# Tuning an antibody against an ArsR family regulator

An aspartate projects from a helix of the target, a negative charge at a site otherwise rich in glutamines and dotted with hydrophobic side chains. The protein is an ArsR family transcriptional regulator from a Nitrospirota bacterium, and the binder is an antibody Fv. Every structure and outcome here comes from a structure prediction model, and none has been tested experimentally.

Target: MTIEEKIRMTARCLKALAHPTRLQIVAVLADKEMSVQQMTQSLNLSQSSMSQHLNLLKDRNALHSRREGSQVFYRVRDKKILKLIDLMHEIFGSPKR

Starting design: VH: QVQLQESGPGLVAPSQSLSITCTVSGFSLTSYGVNWVRQPPGKGLEWLGMILSDGSTYYNSALKSRLSISKDNSKSQVFLKMNSLHTDDTARYYCAREGQIRLDYWGQGTTVTVSS VL: DIVLTQSPASLSASVGETVTITCRASGNIRFLLAWYQQKQGKSPQLLVYYASYLADGVPSRFSGSGSGTQYSLKINSLQPDDFGSYYCQHNNGLTATFGGGTKLEIK

Predicted starting complex, target first:
Amino acid sequence: MTIEEKIRMTARCLKALAHPTRLQIVAVLADKEMSVQQMTQSLNLSQSSMSQHLNLLKDRNALHSRREGSQVFYRVRDKKILKLIDLMHEIFGSPKR
Amino acid sequence: QVQLQESGPGLVAPSQSLSITCTVSGFSLTSYGVNWVRQPPGKGLEWLGMILSDGSTYYNSALKSRLSISKDNSKSQVFLKMNSLHTDDTARYYCAREGQIRLDYWGQGTTVTVSS
Amino acid sequence: DIVLTQSPASLSASVGETVTITCRASGNIRFLLAWYQQKQGKSPQLLVYYASYLADGVPSRFSGSGSGTQYSLKINSLQPDDFGSYYCQHNNGLTATFGGGTKLEIK
């Protein structure tokens, strides 16, 4: 993979994370797996809206999915994505001197 | 108009089982989950568990062995059962609707006293 | 399991004052925090969700803030109707827990 391809993949992933609803999805997932139905209920979104967000996050390598029977479960693909988001929150949440 | 109403036995003897019914209106149990929360007299709120729209249940780990939550979607009812009651289980019991990571509507609660 | 520690456990304040109640989590809860108000003899009512969003009908003198493990509820210009107990709650999408509560009394 070239340097240019890595930069483009990174930008696409960051674009997928740059949405309040998708940040909430990542926060709820945290270190665990959740089914599409669990997330739909927790975030009170329509199934079509949830599916669109999850597909975008998966396609841009922010989430990983697995099938178990008739259910699909999602998790954050790499804990470093959570750490990136946590660092961003620390920047905005820190008291200013 | 969203409403939840708890109905329980009032007084129960120790070692017996508690059964409380939450009757809901203004929303469907196939669309929203319901949580159970209790409050001992003069004390804070304690989350007991919830049932999601698909029927999946989740419980407070400290109480899981004694709790069972179920529902009847067609009757708009959610049921809480707690076994092996102690006097410490005396509390006001609430059901509340699971919104988007929040309890947006609450019942008035029902008081259950565990005493001989 | 996440433990929420509220402080102070109780406080007294006068009408017109501004108060701040804090909620500390034992681990990073990423804004998954709600605040509830319970007036004496009444059911709890939702005030704030996702750390900072006001529930419908809640006056703007209430505000939530914080991130990571540290969260606060601020009440500007206290009104007589604001006295009661306040609870923070974390919900991870599957399970939930409450803080120990803060009782706000009229001075």

H: marks the binder's heavy chain and L: its light chain, while target residues have no prefix. Numbering runs sequentially along each chain and follows no antibody scheme.

At the start, the heavy chain meets Q24 and the mostly polar stretch from Q37 to N44. The light chain covers A27, V28, K32 and M34 and reaches that aspartate, D86. Each design is built on the current lead and compared with it, beginning with the starting antibody.

## 1. H:Q100→Y

Placing tyrosine at H:100, in CDR-H3, gives a poorer predicted binder. The original glutamine hydrogen bonds to Q24 and the backbone of L43 while resting against L43 and N44. A rigid ring probably cannot reproduce the reach of that flexible amide, but the variant's pose is too uncertain to confirm this.

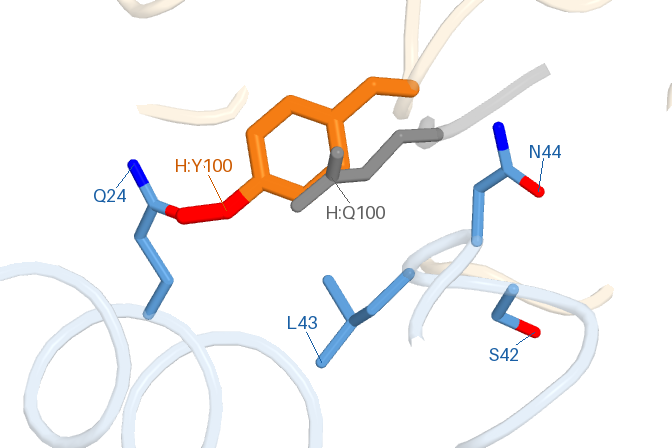
H:Q100→Y beside Q24, S42, L43 and N44, with the old side chain gray, the new one orange and target residues blue. Here and below, any dashes link polar atoms that lie close in one sampled model; the text follows the consensus of the predictions, so the two can differ.

## 2. L:N92→Y

With L:N92→Y in CDR-L3, the antibody is far less likely to bind, by the model. The asparagine lies against K32 and hydrogen bonds to it through its own backbone. Tyrosine has the same backbone atoms, so its bulk may be disturbing the loop's fit, though the model cannot place the variant reliably.

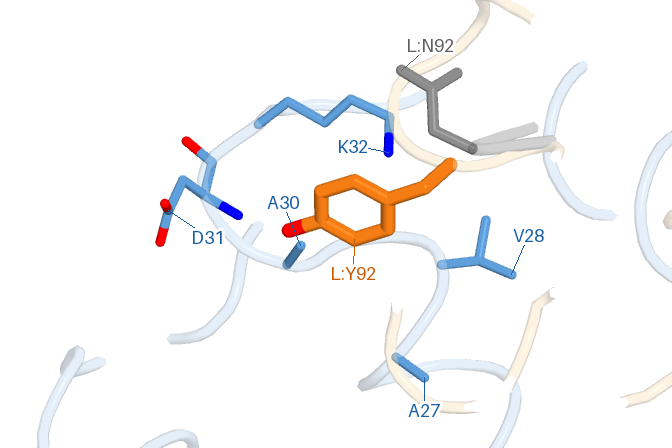
L:N92→Y overlaid on the earlier design's pose, near A27, V28, A30, D31 and K32.

## 3. H:G99→A + H:I101→V

The pair H:G99→A + H:I101→V is far inferior by the score. In the lead, H:G99 only grazes Q41, S42 and N44, while H:I101 contacts V28 and S42 and shares a backbone-to-backbone hydrogen bond with S42. Alanine restricts the loop's conformations and valine shortens its hydrophobic reach. Either could matter, and no dependable pose emerges to separate them.

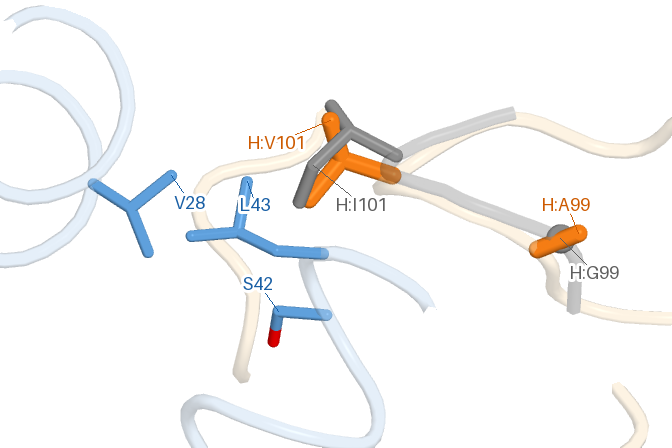
H:G99→A + H:I101→V with V28, S42 and L43.

## 4. H:Y32→N

Swapping H:Y32 in CDR-H1 for asparagine leaves predicted binding about the same. The tyrosine only brushes N44, and asparagine makes no consistent contact, so there seems little to lose here. The starting antibody remains the current lead.

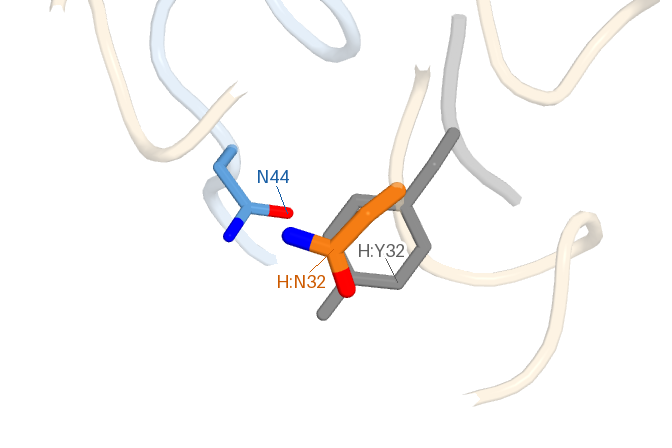
H:Y32→N near N44.

## 5. H:D54→L

H:D54→L, in CDR-H2, is roughly level with the lead by the score. Aspartate rests against Q37. Leucine keeps that contact, extends to Q41 and adds a backbone hydrogen bond to it. The contacts do not explain why these additions bring no benefit, and the substitution is not kept.

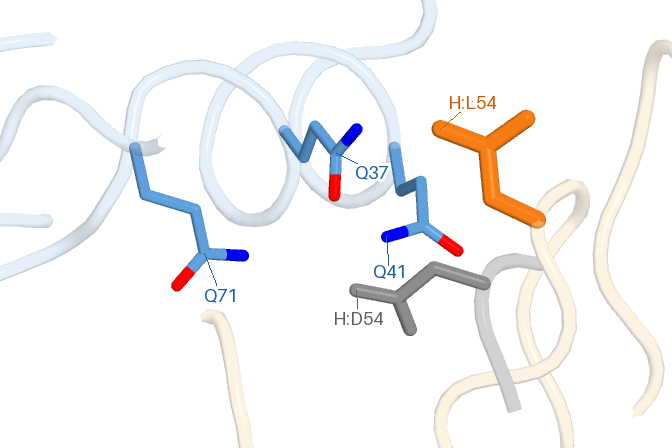
H:D54→L with Q37, Q41 and Q71.

## 6. H:L52→Y

Tyrosine in place of H:L52 makes a better predicted binder, which becomes the current lead. Leucine touches Q41, whereas the broader ring spans Q41 and S42. Nearby, H:D54 gains a hydrogen bond to Q37, although L:G93 loses its backbone bond to S42. Wider coverage of this polar helix, together with the neighbor's new bond, plausibly outweighs the loss.

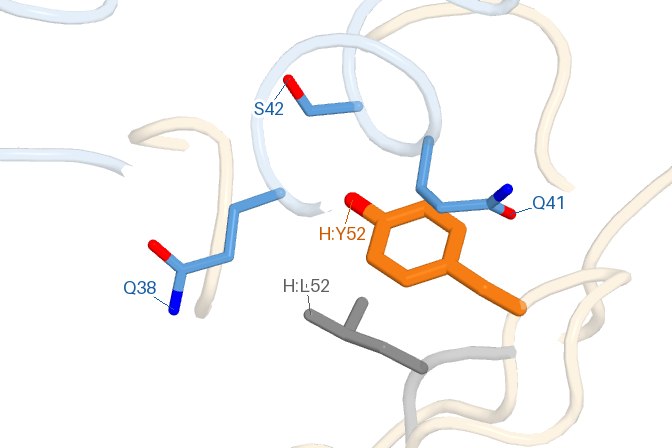
H:L52→Y beside Q38, Q41 and S42.

## 7. H:D54→S

By the model, H:D54→S makes the antibody less likely to bind. In the current lead, the aspartate hydrogen bonds to Q37 and leans on Q41. Serine bonds to Q41 instead, and neighboring H:S53 loses both its backbone and side-chain bonds to that glutamine. The new bond seems to come at the expense of the surrounding network.

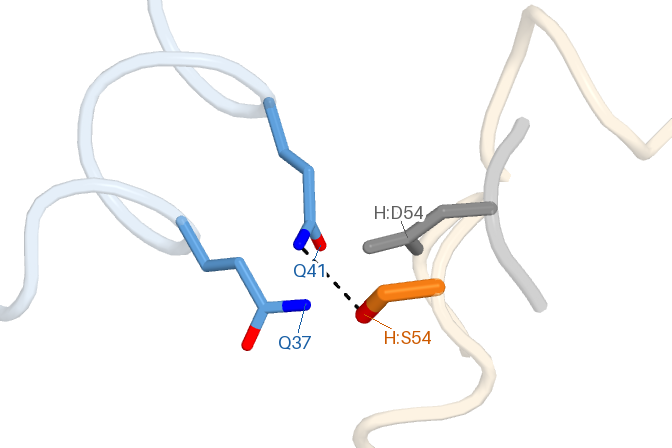
H:D54→S with Q37 and Q41.

## 8. H:Y52→R + H:D54→E

Combining H:Y52→R + H:D54→E yields a design that is inferior by the score. In place of the ring's packing on Q41 and S42, arginine hydrogen bonds to both, and also lies along Q38 and bonds to its backbone. Glutamate gives up the aspartate's bond to Q37 and only skims the helix. That loss, or the cost of removing water from a charged arginine, may outweigh the new bonds.

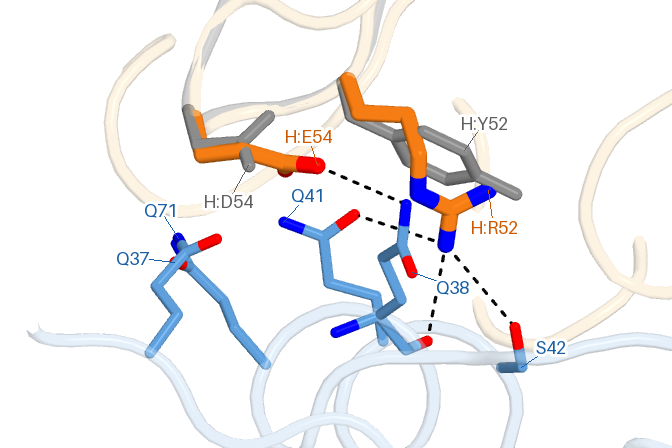
H:Y52→R + H:D54→E near Q37, Q38, Q41 and S42, with the old binder overlaid on the new pose.

## 9. H:Y52→S

Shrinking H:Y52 to serine produces a poorer predicted binder. Where the ring covers Q41 and S42, serine scarcely reaches Q41, and H:Q100 also loses its hydrogen bond to the L43 backbone. In this lead, removing the ring appears to cost contact with nothing to compensate.

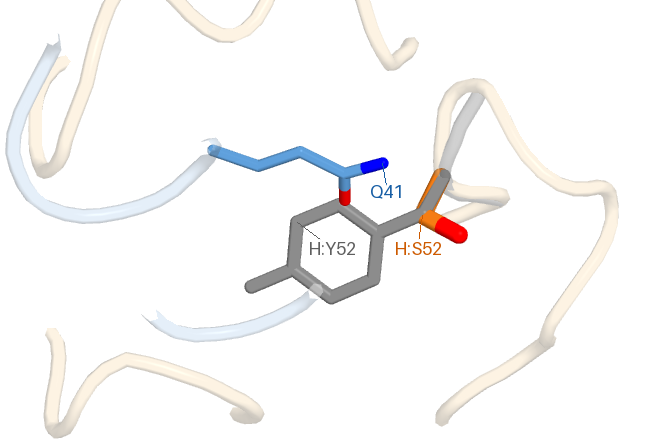
H:Y52→S beside Q41, with the old binder superimposed on the new pose.

## 10. H:I101→N + L:L32→I

The design carrying H:I101→N + L:L32→I is less likely to bind, by the model. Asparagine replaces packing against S42 with a hydrogen bond, and L:I32 touches A27 as well as the V28 that leucine contacts. Elsewhere, H:Y52 slips off S42 and L:L94 off M34. A polar amide may be a poor substitute for a hydrophobic group at H:101, but neither substitution is tested alone.

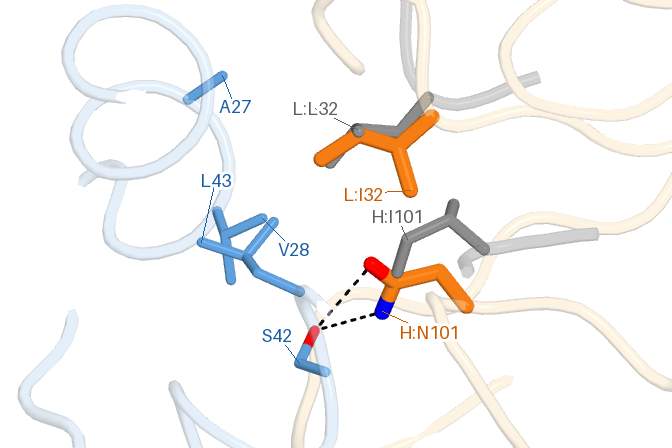
H:I101→N + L:L32→I with A27, V28, S42 and L43.

## 11. L:L94→M

Methionine at L:94 is inferior to leucine by the score. Leucine nestles among K32, M34 and Q38, while methionine keeps only K32 and M34. H:Y52 shifts from S42 to Q38, H:D54 loses its bond to Q37, and L:N92 gains packing against K32. The branched leucine may help seat both chains in a way that a flexible, unbranched side chain does not.

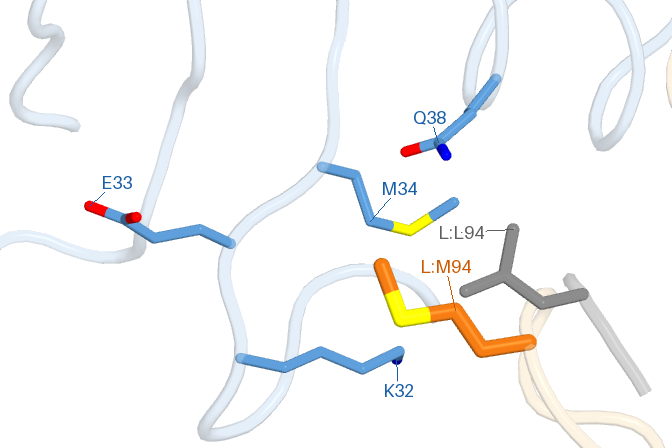
L:L94→M among K32, E33, M34 and Q38.

## 12. H:G99→Y

H:G99→Y is superior by the score and joins H:Y52 in the current lead. The glycine has no consistent target contact, whereas tyrosine lies against the loop residue N44. New backbone hydrogen bonds run from H:S31 and H:Q100 to N44 and from H:D54 to Q41, while L:R30 loses contact with A27. An aromatic ring offers a flat surface for an asparagine, and it probably helps settle the heavy chain around this loop.

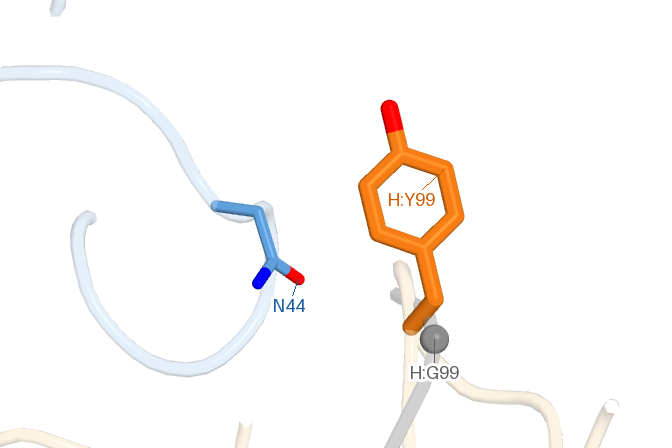
H:G99→Y next to N44.

## 13. H:Y52→A + H:I101→L

Together, H:Y52→A + H:I101→L give a better predicted binder, and both pass into the current lead. Leucine extends the isoleucine's contact with S42 to the hydrophobic L43, and L:R30 regains A27. Alanine gives up the ring's packing and hardly touches Q41, while H:S53 loses its backbone bond to that residue.

Because a small serine at H:52 fares poorly in design 9, it is tempting to credit the leucine. However, the background now includes H:Y99 and neither substitution is isolated, so the gain belongs to the pair.

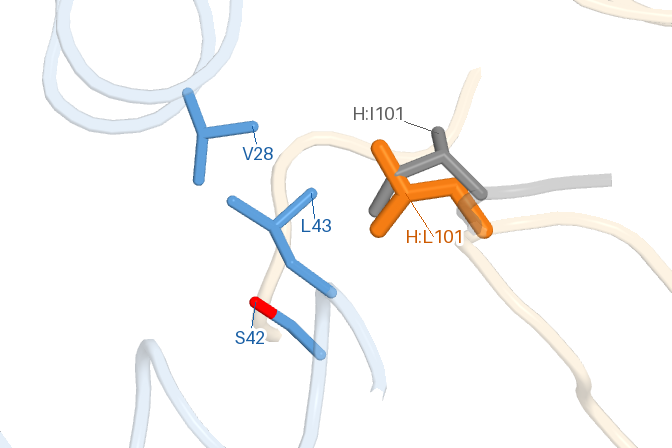
H:I101→L with V28, S42 and L43.

## 14. H:S53→G

After H:S53→G, the antibody is about as likely to bind as before, by the model. Serine's hydrogen bond to Q41 gives way to one from the glycine backbone, apparently an even exchange. The current lead keeps its serine.

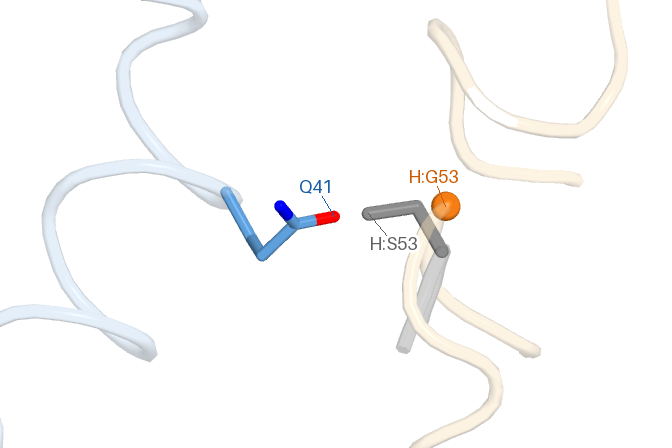
H:S53→G beside Q41.

## 15. H:S53→G + L:R30→H

Pairing H:S53→G + L:R30→H makes a far poorer predicted binder. Glycine again bonds to Q41 through its backbone. In CDR-L1, arginine lies against A27 and L82 and forms a salt bridge with D86. Histidine retains that packing and adds A30, but offers D86 only a hydrogen bond. Since histidine is mostly uncharged at neutral pH, lost charge pairing is a likely contributor, and a restored backbone bond from L:G93 to S42 does not make up the difference.

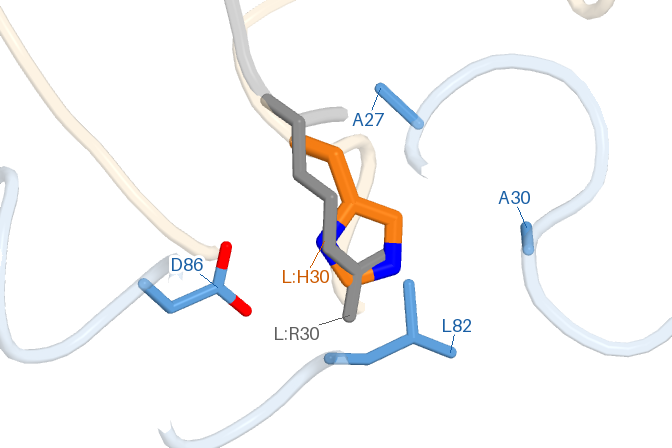
L:R30→H with A27, A30, L82 and D86.

## 16. L:R30→H

On its own, L:R30→H is inferior by the score. Histidine contacts A30, L82 and D86 but leaves A27, and the salt bridge again becomes a hydrogen bond. L:S67 picks up E90, while H:S53 loses its bond to Q41. This supports a role for arginine's charge and reach. The drop is smaller than in design 15, suggesting that a substitution harmless alone, like H:S53→G, can be costly in company.

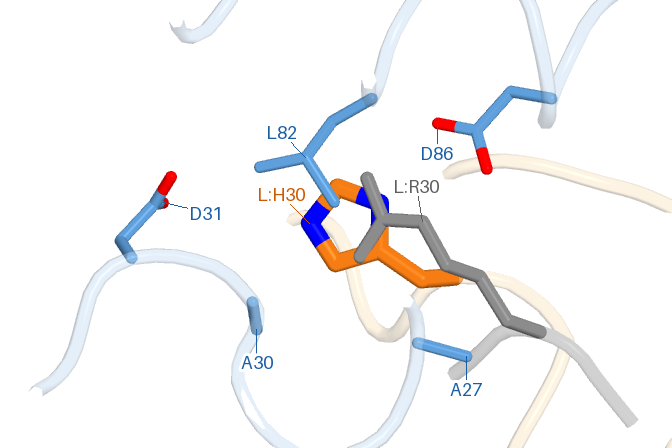
L:R30→H near A27, A30, D31, L82 and D86.

## 17. L:N28→R

Introducing arginine at L:28 leaves the score essentially unchanged. Asparagine hydrogen bonds to D86, whereas arginine rests against it and forms salt bridges with D86 and E90. With L:R30 already pairing with D86, further charge may barely repay the cost of ordering a long side chain. The asparagine stays.

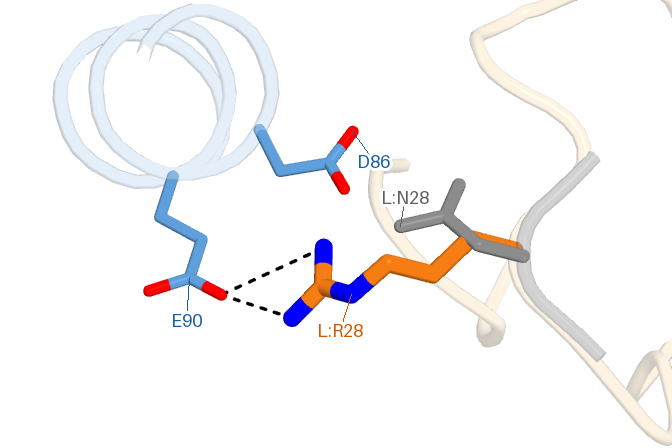
L:N28→R with D86 and E90.

## 18. H:A52→Q + L:R30→H

The combination H:A52→Q + L:R30→H is about as good a predicted binder as the current lead, which stays in place. Histidine again trades the D86 salt bridge for a hydrogen bond, while glutamine packs against Q41, which alanine hardly reaches. H:S53 regains its backbone bond to Q41, H:L101 meets V28 and L:F31 meets A27, though H:Y58 loses its bond to Q38. Set against design 16, the glutamine appears to offset the histidine's cost, but it is untested alongside L:R30.

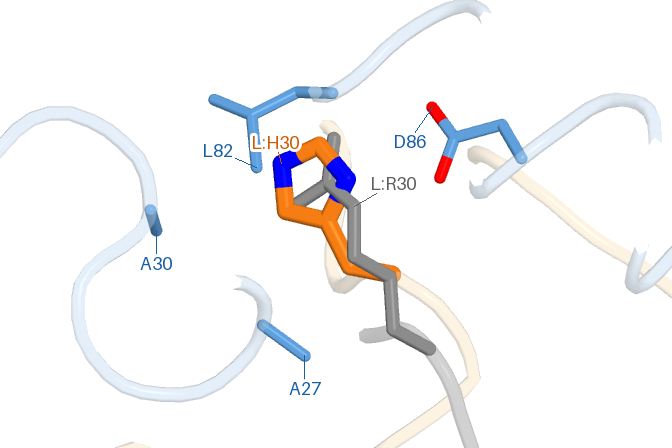
L:R30→H beside A27, A30, L82 and D86.

## The final design and what the target wants

The best overall is design 13, a far better predicted binder than the start, with a confidently modelled interface. Its net substitutions are H:L52→A + H:G99→Y + H:I101→L.

Final design: VH: QVQLQESGPGLVAPSQSLSITCTVSGFSLTSYGVNWVRQPPGKGLEWLGMIASDGSTYYNSALKSRLSISKDNSKSQVFLKMNSLHTDDTARYYCAREYQLRLDYWGQGTTVTVSS VL: DIVLTQSPASLSASVGETVTITCRASGNIRFLLAWYQQKQGKSPQLLVYYASYLADGVPSRFSGSGSGTQYSLKINSLQPDDFGSYYCQHNNGLTATFGGGTKLEIK

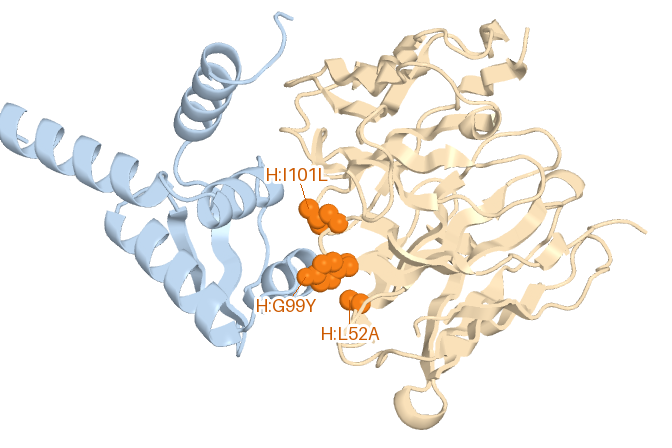
The whole final complex, with the target pale blue, the binder pale orange and side chains that differ from the start as orange spheres.

The predictions favor a CDR-H3 that fits closely around S42, L43 and N44. That means a tyrosine ring at H:99, a hydrogen-bonding glutamine at H:100 and probably a hydrophobic side chain at H:101, where leucine succeeds together with H:A52.

Along the glutamine-rich helix, they favor a hydrogen-bond network, with H:S53 and H:D54 engaging Q41 and H:Y58 engaging Q38. Glycine at H:53 and leucine at H:54 are each tolerated alone, but serine at H:54 is not. The preference at H:52 seems to depend on the rest of the interface and follows no simple size rule.

On the light chain, the predictions favor arginine at L:30 to pair with D86 and a branched leucine at L:94 among K32, M34 and Q38. They argue against tyrosine at H:100 or L:92, methionine at L:94, and giving up the D86 salt bridge without compensation. Extra hydrogen bonds or salt bridges do not by themselves improve predicted binding, so each is best weighed against the contacts it displaces.